The target is the endoribonuclease YbeY from a Chloroflexota bacterium, a member of a family involved in ribosomal RNA maturation.

Target sequence: MTPVVVQISRWGPAALASGVDLERLRRTLQTGARLTEVRQDALTVLTLTSDDHVREYNRRYRGIDEPTDVLAFASQERPKDQRFQAPPGTEHWLGDIVISLQRARAQARAAGHPVEEELRMLAVHGFLHLLGYDHANDADERRMTALTQRILEAG

The starting minibinder has 87 residues: MPMYLHKQPGDTPKLYVLPGFNAGETDDAAGNTRTIFTLEKDGDEQTLTVRIRTKSEENPEGVEKVERFRAIPTDNPYVQDAIPLDQ

Predicted complex (target, then binder):
Amino acid sequence: MTPVVVQISRWGPAALASGVDLERLRRTLQTGARLTEVRQDALTVLTLTSDDHVREYNRRYRGIDEPTDVLAFASQERPKDQRFQAPPGTEHWLGDIVISLQRARAQARAAGHPVEEELRMLAVHGFLHLLGYDHANDADERRMTALTQRILEAG
Amino acid sequence: MPMYLHKQPGDTPKLYVLPGFNAGETDDAAGNTRTIFTLEKDGDEQTLTVRIRTKSEENPEGVEKVERFRAIPTDNPYVQDAIPLDQ
């Protein structure tokens, strides 16, 4: 069984991603894809970037001019700009997870754990949102939390 | 995906790009291939440089291939023509 393709993208100053274990992040998301049984030719892209780029993503895709720690938007979502054109042959792609490294580092410091653990938590959170999980009610939140723990422990 | 270079035989390659992004890198699922995109502007000209580093058992440090393109905006801000430049 071929695993789901996970690509990790780094945008912005190279130093921003210094010391980040990208292979561990890839394995975590591949585990998530396996445990949630996504189709085998699905692709998700995890983008590690700056607050400025997250703000630009938020503005173009959600119409919100604010930075955030993680964004997830499915391939079926499109920018607020009607001229947006998805690349050909990408209908099977799950979507993008975009994480601000600056906020992740600050949150990891505040929580007293390594930035890698914070990034894994944010990446899994974004990944589950791509699949349609949310926390609109207590049952959904418990299911999402339990699944998150399974993914983090397994990968 | 901030940048995606689509190649189709017989057609000019297309660069699908989210405005505001001009550099970055990706790794393939296996972690053996790293691709680095750099979009640079010099006056009215844009150059896309794609550096692809592939590791293998024969070359554990990787072998680098560099492709360069003249990136020409279209009337769609999310799509550019990528005309290969001879290396």

The target's site includes the strand from Val5 to Trp11, helical residues Arg26, His53, Tyr57 and Arg60, and a loop region from Pro79 to Trp93. Every structure and binding outcome described here is computed, not measured. Each trial mutates the parent, the best binder so far, beginning with a design that the prediction cannot place reliably on the target.

## Trial 1

Leucine 18 to valine, in a loop, with phenylalanine 37 to glutamate, in a strand, ranks lower. Neither version docks convincingly, so contacts offer no explanation.

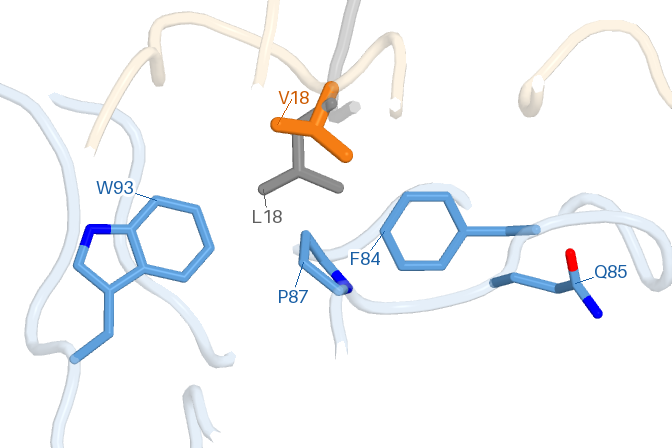
Leucine 18 to valine near target Phe84, Pro87 and Trp93, with the old binder superimposed on the new pose (old side chain gray, new orange, target blue). These views use one predicted model apiece and draw its polar contacts as dashes; the text goes by what most predictions agree on, which may be fewer bonds.

## Trial 2

Phenylalanine 21 to proline comes out behind in the prediction. The loop trades an aromatic side chain for a backbone constraint, and the binder's position remains uncertain.

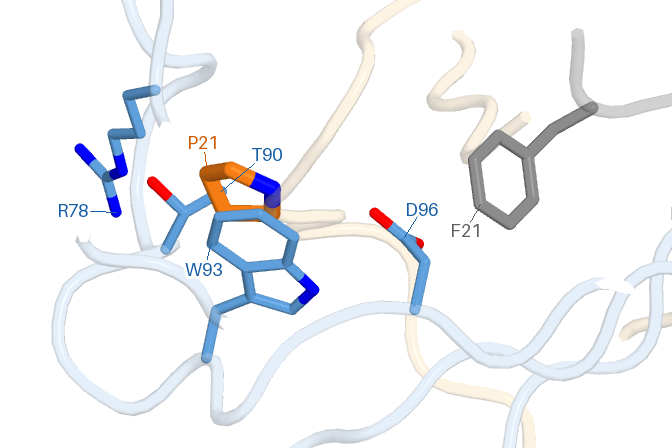
Phenylalanine 21 to proline near target Thr90, Trp93 and Asp96, with the old binder superimposed.

## Trial 3

Tyrosine 78 to tryptophan leaves the ranking about level. The larger ring in this loop brings no reliable binding mode, and the parent stays.

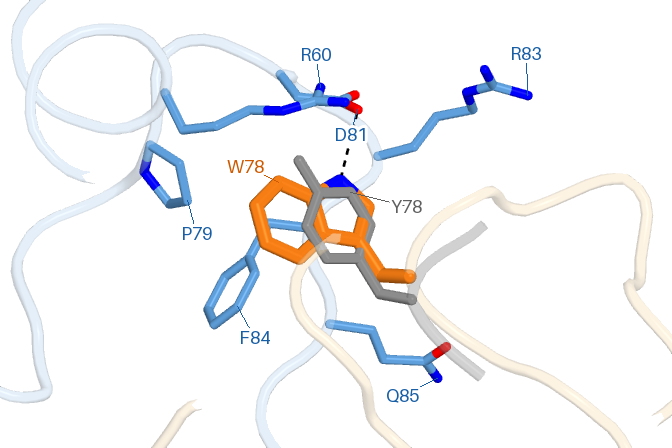
Tyrosine 78 to tryptophan beside target Pro79, Asp81, Arg83 and Phe84.

## Trial 4

Asparagine 76 to aspartate makes little difference to the prediction. It adds negative charge to the same loop without settling the pose, and is not kept.

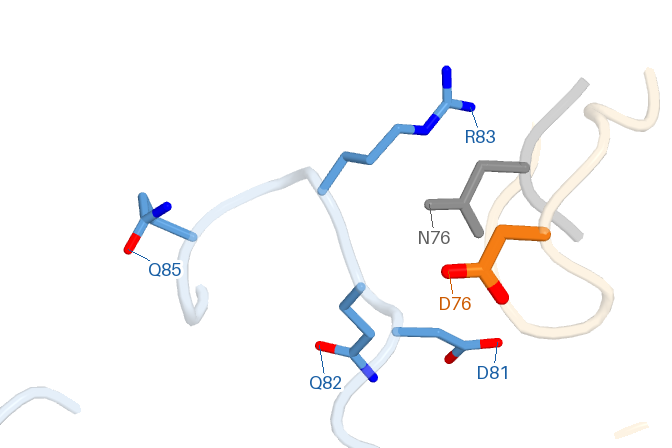
Asparagine 76 to aspartate beside target Asp81, Gln82 and Arg83.

## Trial 5

Together, glycine 24 to lysine, glutamate 25 to lysine and aspartate 28 to isoleucine rank lower. The binder's third strand becomes more positive, but there is no dependable interface from which to read a cause.

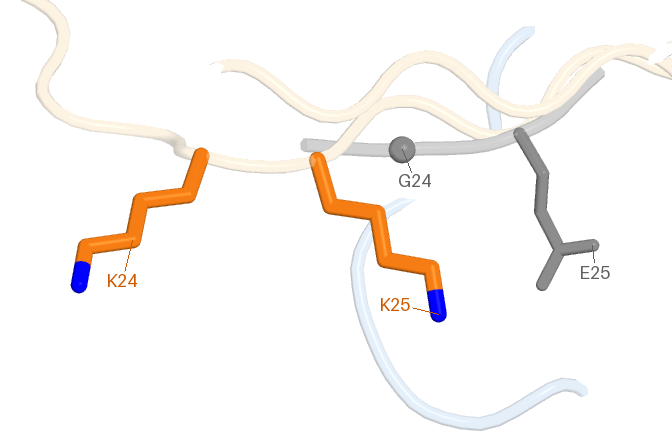
Glycine 24 to lysine and glutamate 25 to lysine, with the old binder superimposed and no target residue close enough to draw.

## Trial 6

Aspartate 27 to isoleucine with arginine 34 to tryptophan falls behind in the prediction. Both strand positions exchange charge for hydrophobic bulk, and the pose stays unresolved.

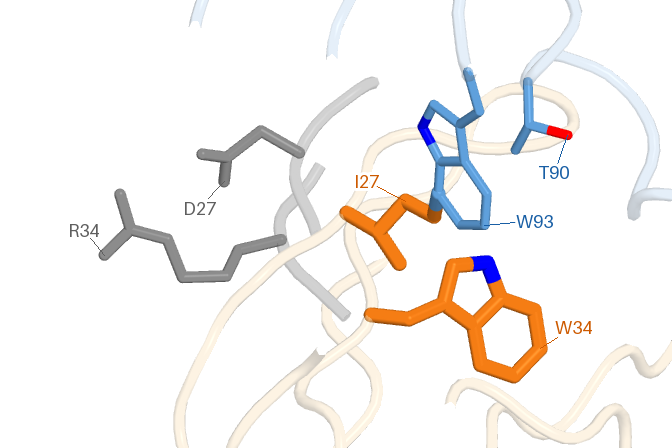
Aspartate 27 to isoleucine and arginine 34 to tryptophan near target Thr90 and Trp93, with the old binder superimposed.

## Trial 7

Alanine 23 to aspartate ranks far higher and becomes the parent. The binder now has a credible pose, although Asp23 only grazes target Arg10, Trp11 and Gly12. Such light contact hardly explains the gain; aspartate may instead favor a loop shape that suits docking.

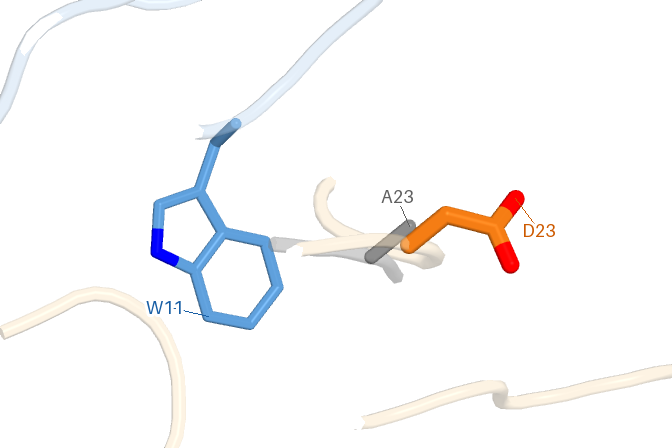
Alanine 23 to aspartate beside target Trp11.

## Trial 8

Phenylalanine 21 to proline with asparagine 22 to serine comes out far behind in the prediction. In the parent, Phe21 rests against target Trp11, His53 and Tyr57, while Asn22 brushes Trp11. The mutant loses its reliable pose altogether, and the two mutations' effects cannot be separated.

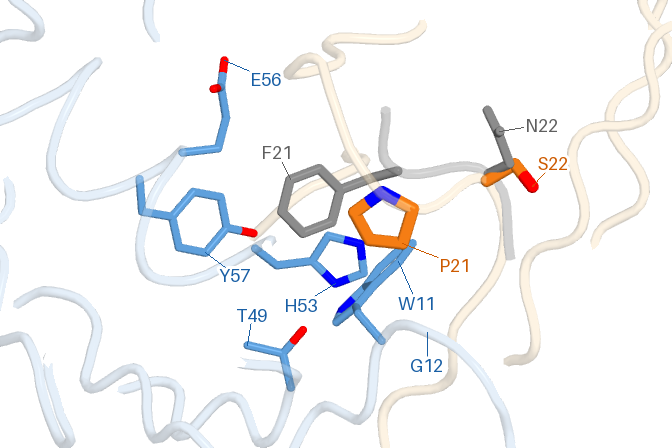
Phenylalanine 21 to proline and asparagine 22 to serine near target Trp11, His53 and Tyr57.

## Trial 9

Leucine 18 to aspartate, phenylalanine 21 to proline and aspartate 28 to asparagine are together predicted to stabilize the complex greatly. All three carry forward.

Leu18 lay against target Tyr57 and Phe84; Asp18 keeps the Tyr57 contact and adds a hydrogen bond to it, despite sitting near the like-charged target Asp96. Pro21 retains target Trp11 and His53 but releases Tyr57. Position 28 exchanges a backbone hydrogen bond with target Arg26 for contact with Gln7.

The binder's N-terminus also shifts, leaving target Trp11 and Tyr57 as Met1 meets Phe84 and Pro87 and Pro2 meets Leu43. No single mutation can take the credit, and Pro21's earlier showings suggest that its value depends on context.

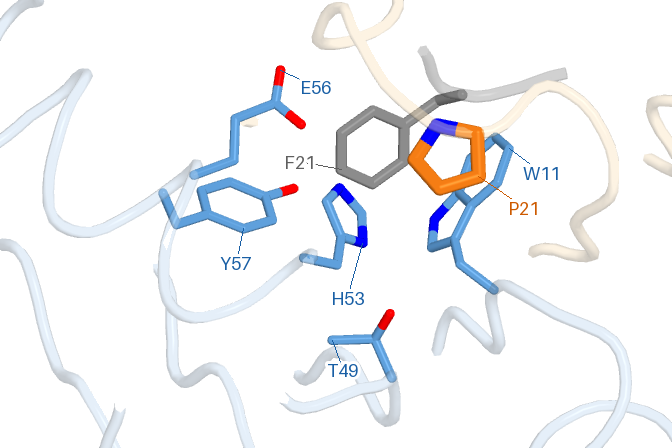
Phenylalanine 21 to proline among target Trp11, His53 and Tyr57.

## Trial 10

Alanine 30 to glutamate is predicted to destabilize the complex severely. Ala30 sits against target Val5, whereas Glu30 finds no lasting partner. Binder Asp27 gains contact with target Arg26, but the backbone bond from binder Asp23 to target Gly12 disappears, as do contacts with target Thr90 and Trp11. A long, charged side chain probably fits poorly beside the nonpolar valine and disturbs the strand's placement.

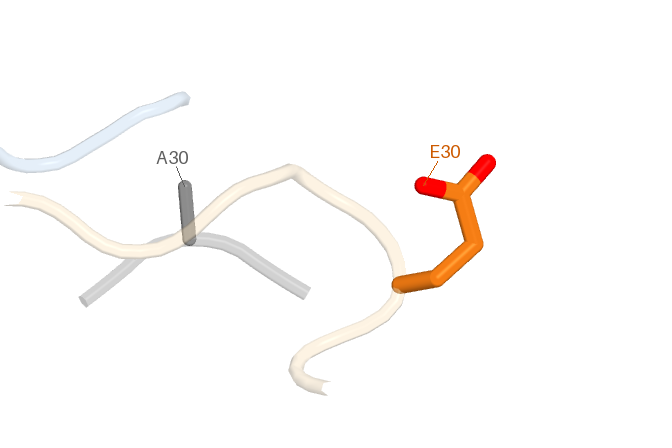
Alanine 30 to glutamate, with the old binder superimposed and no target residue within drawing range.

## Trial 11

With alanine 29 to valine and glutamate 40 to lysine, the binder is predicted to bind more tightly and becomes the parent. Val29 leans on target Arg26 as alanine did, while position 40 has no persistent target contact in either form. Binder Asn28 gains a hydrogen bond to target Gln7, and binder Arg34 no longer lies near the like-charged Arg26. Valine's preference for strands may help, though neither mutation is tested alone.

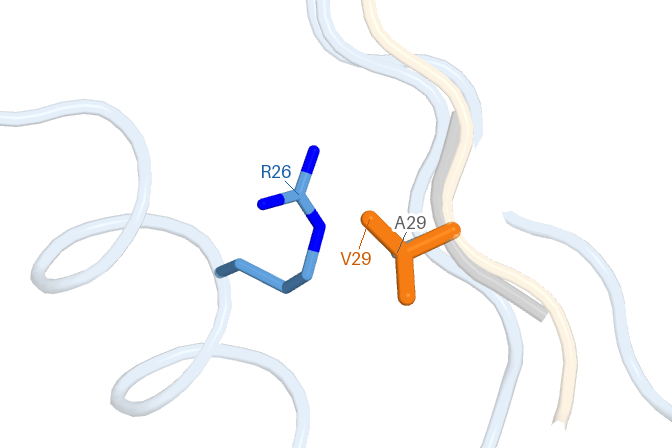
Alanine 29 to valine beside target Arg26.

## Trial 12

Methionine 1 to histidine, proline 19 to leucine and valine 29 to isoleucine rank far lower. His1 keeps target Pro87, Trp93 and Asp96 but loses Phe84. Leu19 touches target His53 and Tyr57, giving up proline's backbone hydrogen bond to His53 and its contact with Arg60. Ile29 only skims target Val6, Glu23 and Arg26. Binder Met3 also loses its backbone bond to target Gln7, so the cost may be spread across the interface.

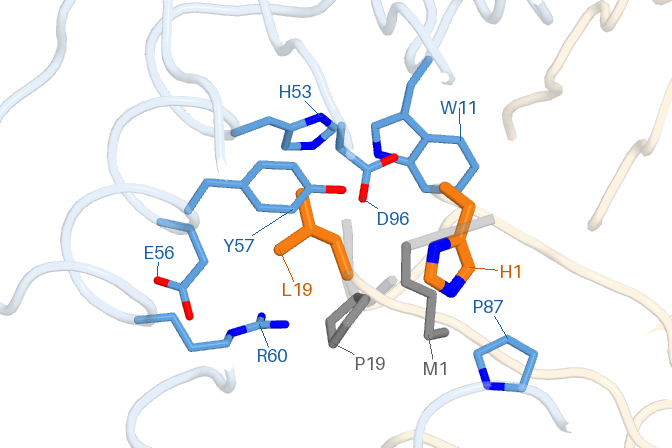
Methionine 1 to histidine and proline 19 to leucine near target His53, Tyr57, Arg60 and Pro87.

## Trial 13

Aspartate 27 to glutamate ranks about even with the parent, which is retained. Both acids pair their backbone with target Ile8 and form a salt bridge with Arg26. A backbone hydrogen bond to Arg26 goes, while binder Pro19 gains one to target Arg60. With the charge preserved, the extra length appears tolerated.

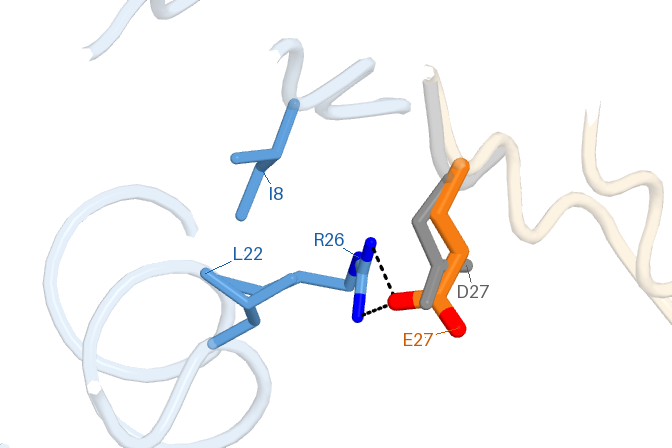
Aspartate 27 to glutamate beside target Ile8, Leu22 and Arg26.

## Trial 14

For histidine 6 to leucine, the binder is predicted to bind much more weakly. Both side chains in this first-strand position touch target Pro88, so the contacts leave the drop unexplained. Histidine's flat, polar ring may suit the proline or support the binder's own fold.

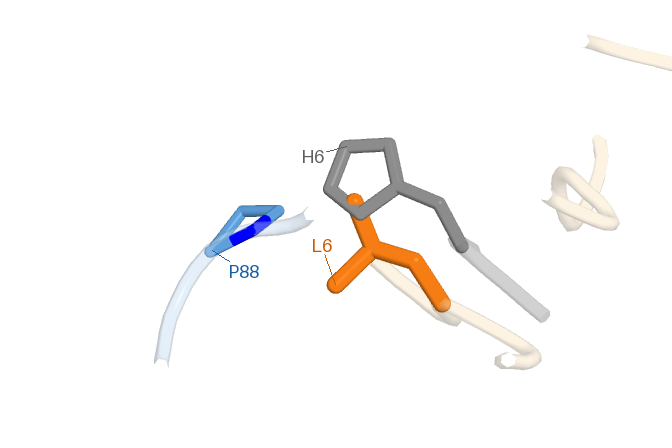
Histidine 6 to leucine against target Pro88.

## Trial 15

The combination of aspartate 18 to proline, aspartate 23 to glutamate and threonine 26 to valine comes out behind in the prediction. Pro18 contacts target Trp11 in place of Tyr57, and Glu23 preserves the backbone bond to target Gly12. Val26 still touches target Gln7 and Ser9 but lacks the hydroxyl that bonded to Ser9. Losing the hydrogen bonds to Tyr57 and Ser9 plausibly outweighs relief from the repulsion with target Asp96.

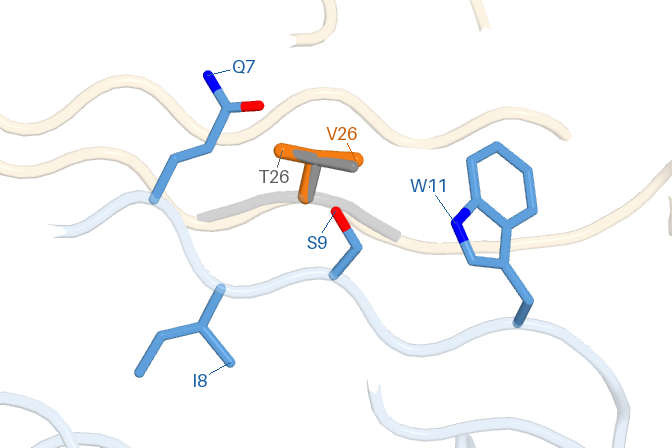
Threonine 26 to valine beside target Gln7, Ser9 and Trp11.

## Trial 16

Proline 19 to threonine plus asparagine 28 to tyrosine is predicted to destabilize the complex markedly. Thr19 keeps the backbone bond to target His53 but touches Trp11 instead of Arg60. Tyr28 covers target Val5 and Gln7 without asparagine's hydrogen bond. Binder Asp18 loses its bond to target Tyr57, Val29 leaves target Arg26, and binder Arg34 approaches that arginine again. Either mutation could drive these shifts.

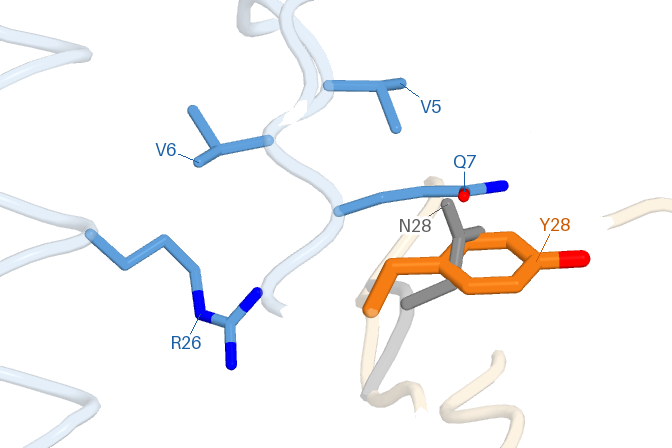
Asparagine 28 to tyrosine near target Val5, Gln7 and Arg26.

## What the target favors

The best design comes from trial 11 and ranks far above the start, carrying Asp18, Pro21, Asp23, Asn28, Val29 and Lys40.

Final sequence: MPMYLHKQPGDTPKLYVDPGPNDGETDNVAGNTRTIFTLKKDGDEQTLTVRIRTKSEENPEGVEKVERFRAIPTDNPYVQDAIPLDQ

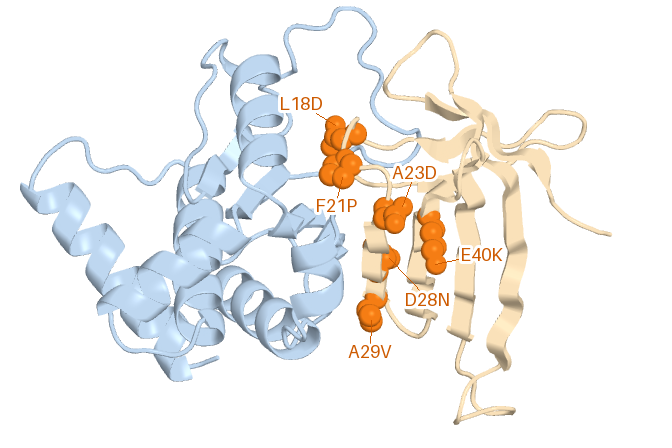
The final complex, with the target pale blue, the binder pale orange and side chains that differ from the start as orange spheres.

The predictions favor a binder strand paired with the target's own: binder Asp23, Glu25 and Asp27 make backbone bonds to target Gly12, Arg10 and Ile8. Acids at binder positions 25 and 27 complement target Arg10 and Arg26, with either acid serving at 27. Small polar residues, Thr26 and Asn28, hydrogen-bond to target Ser9 and Gln7, followed by compact, nonpolar Val29 and Ala30.

In the preceding binder loop, Asp18 bonds to target Tyr57, while Pro19 and Pro21 fit around target His53, Arg60 and Trp11. Binder Met1 and Pro2 supply nonpolar surface for target Pro87 and Trp93, and the rings of Tyr4, His6 and Tyr16 meet target Pro88. Binder residues 75 to 78 reach the target loop around Arg83.

The predictions most clearly disfavor glutamate at binder position 30 and leucine at 6. Replacing Pro19 or removing the hydrogen-bonding groups at 18, 26 and 28 also looks costly, though that evidence comes only from combined mutations.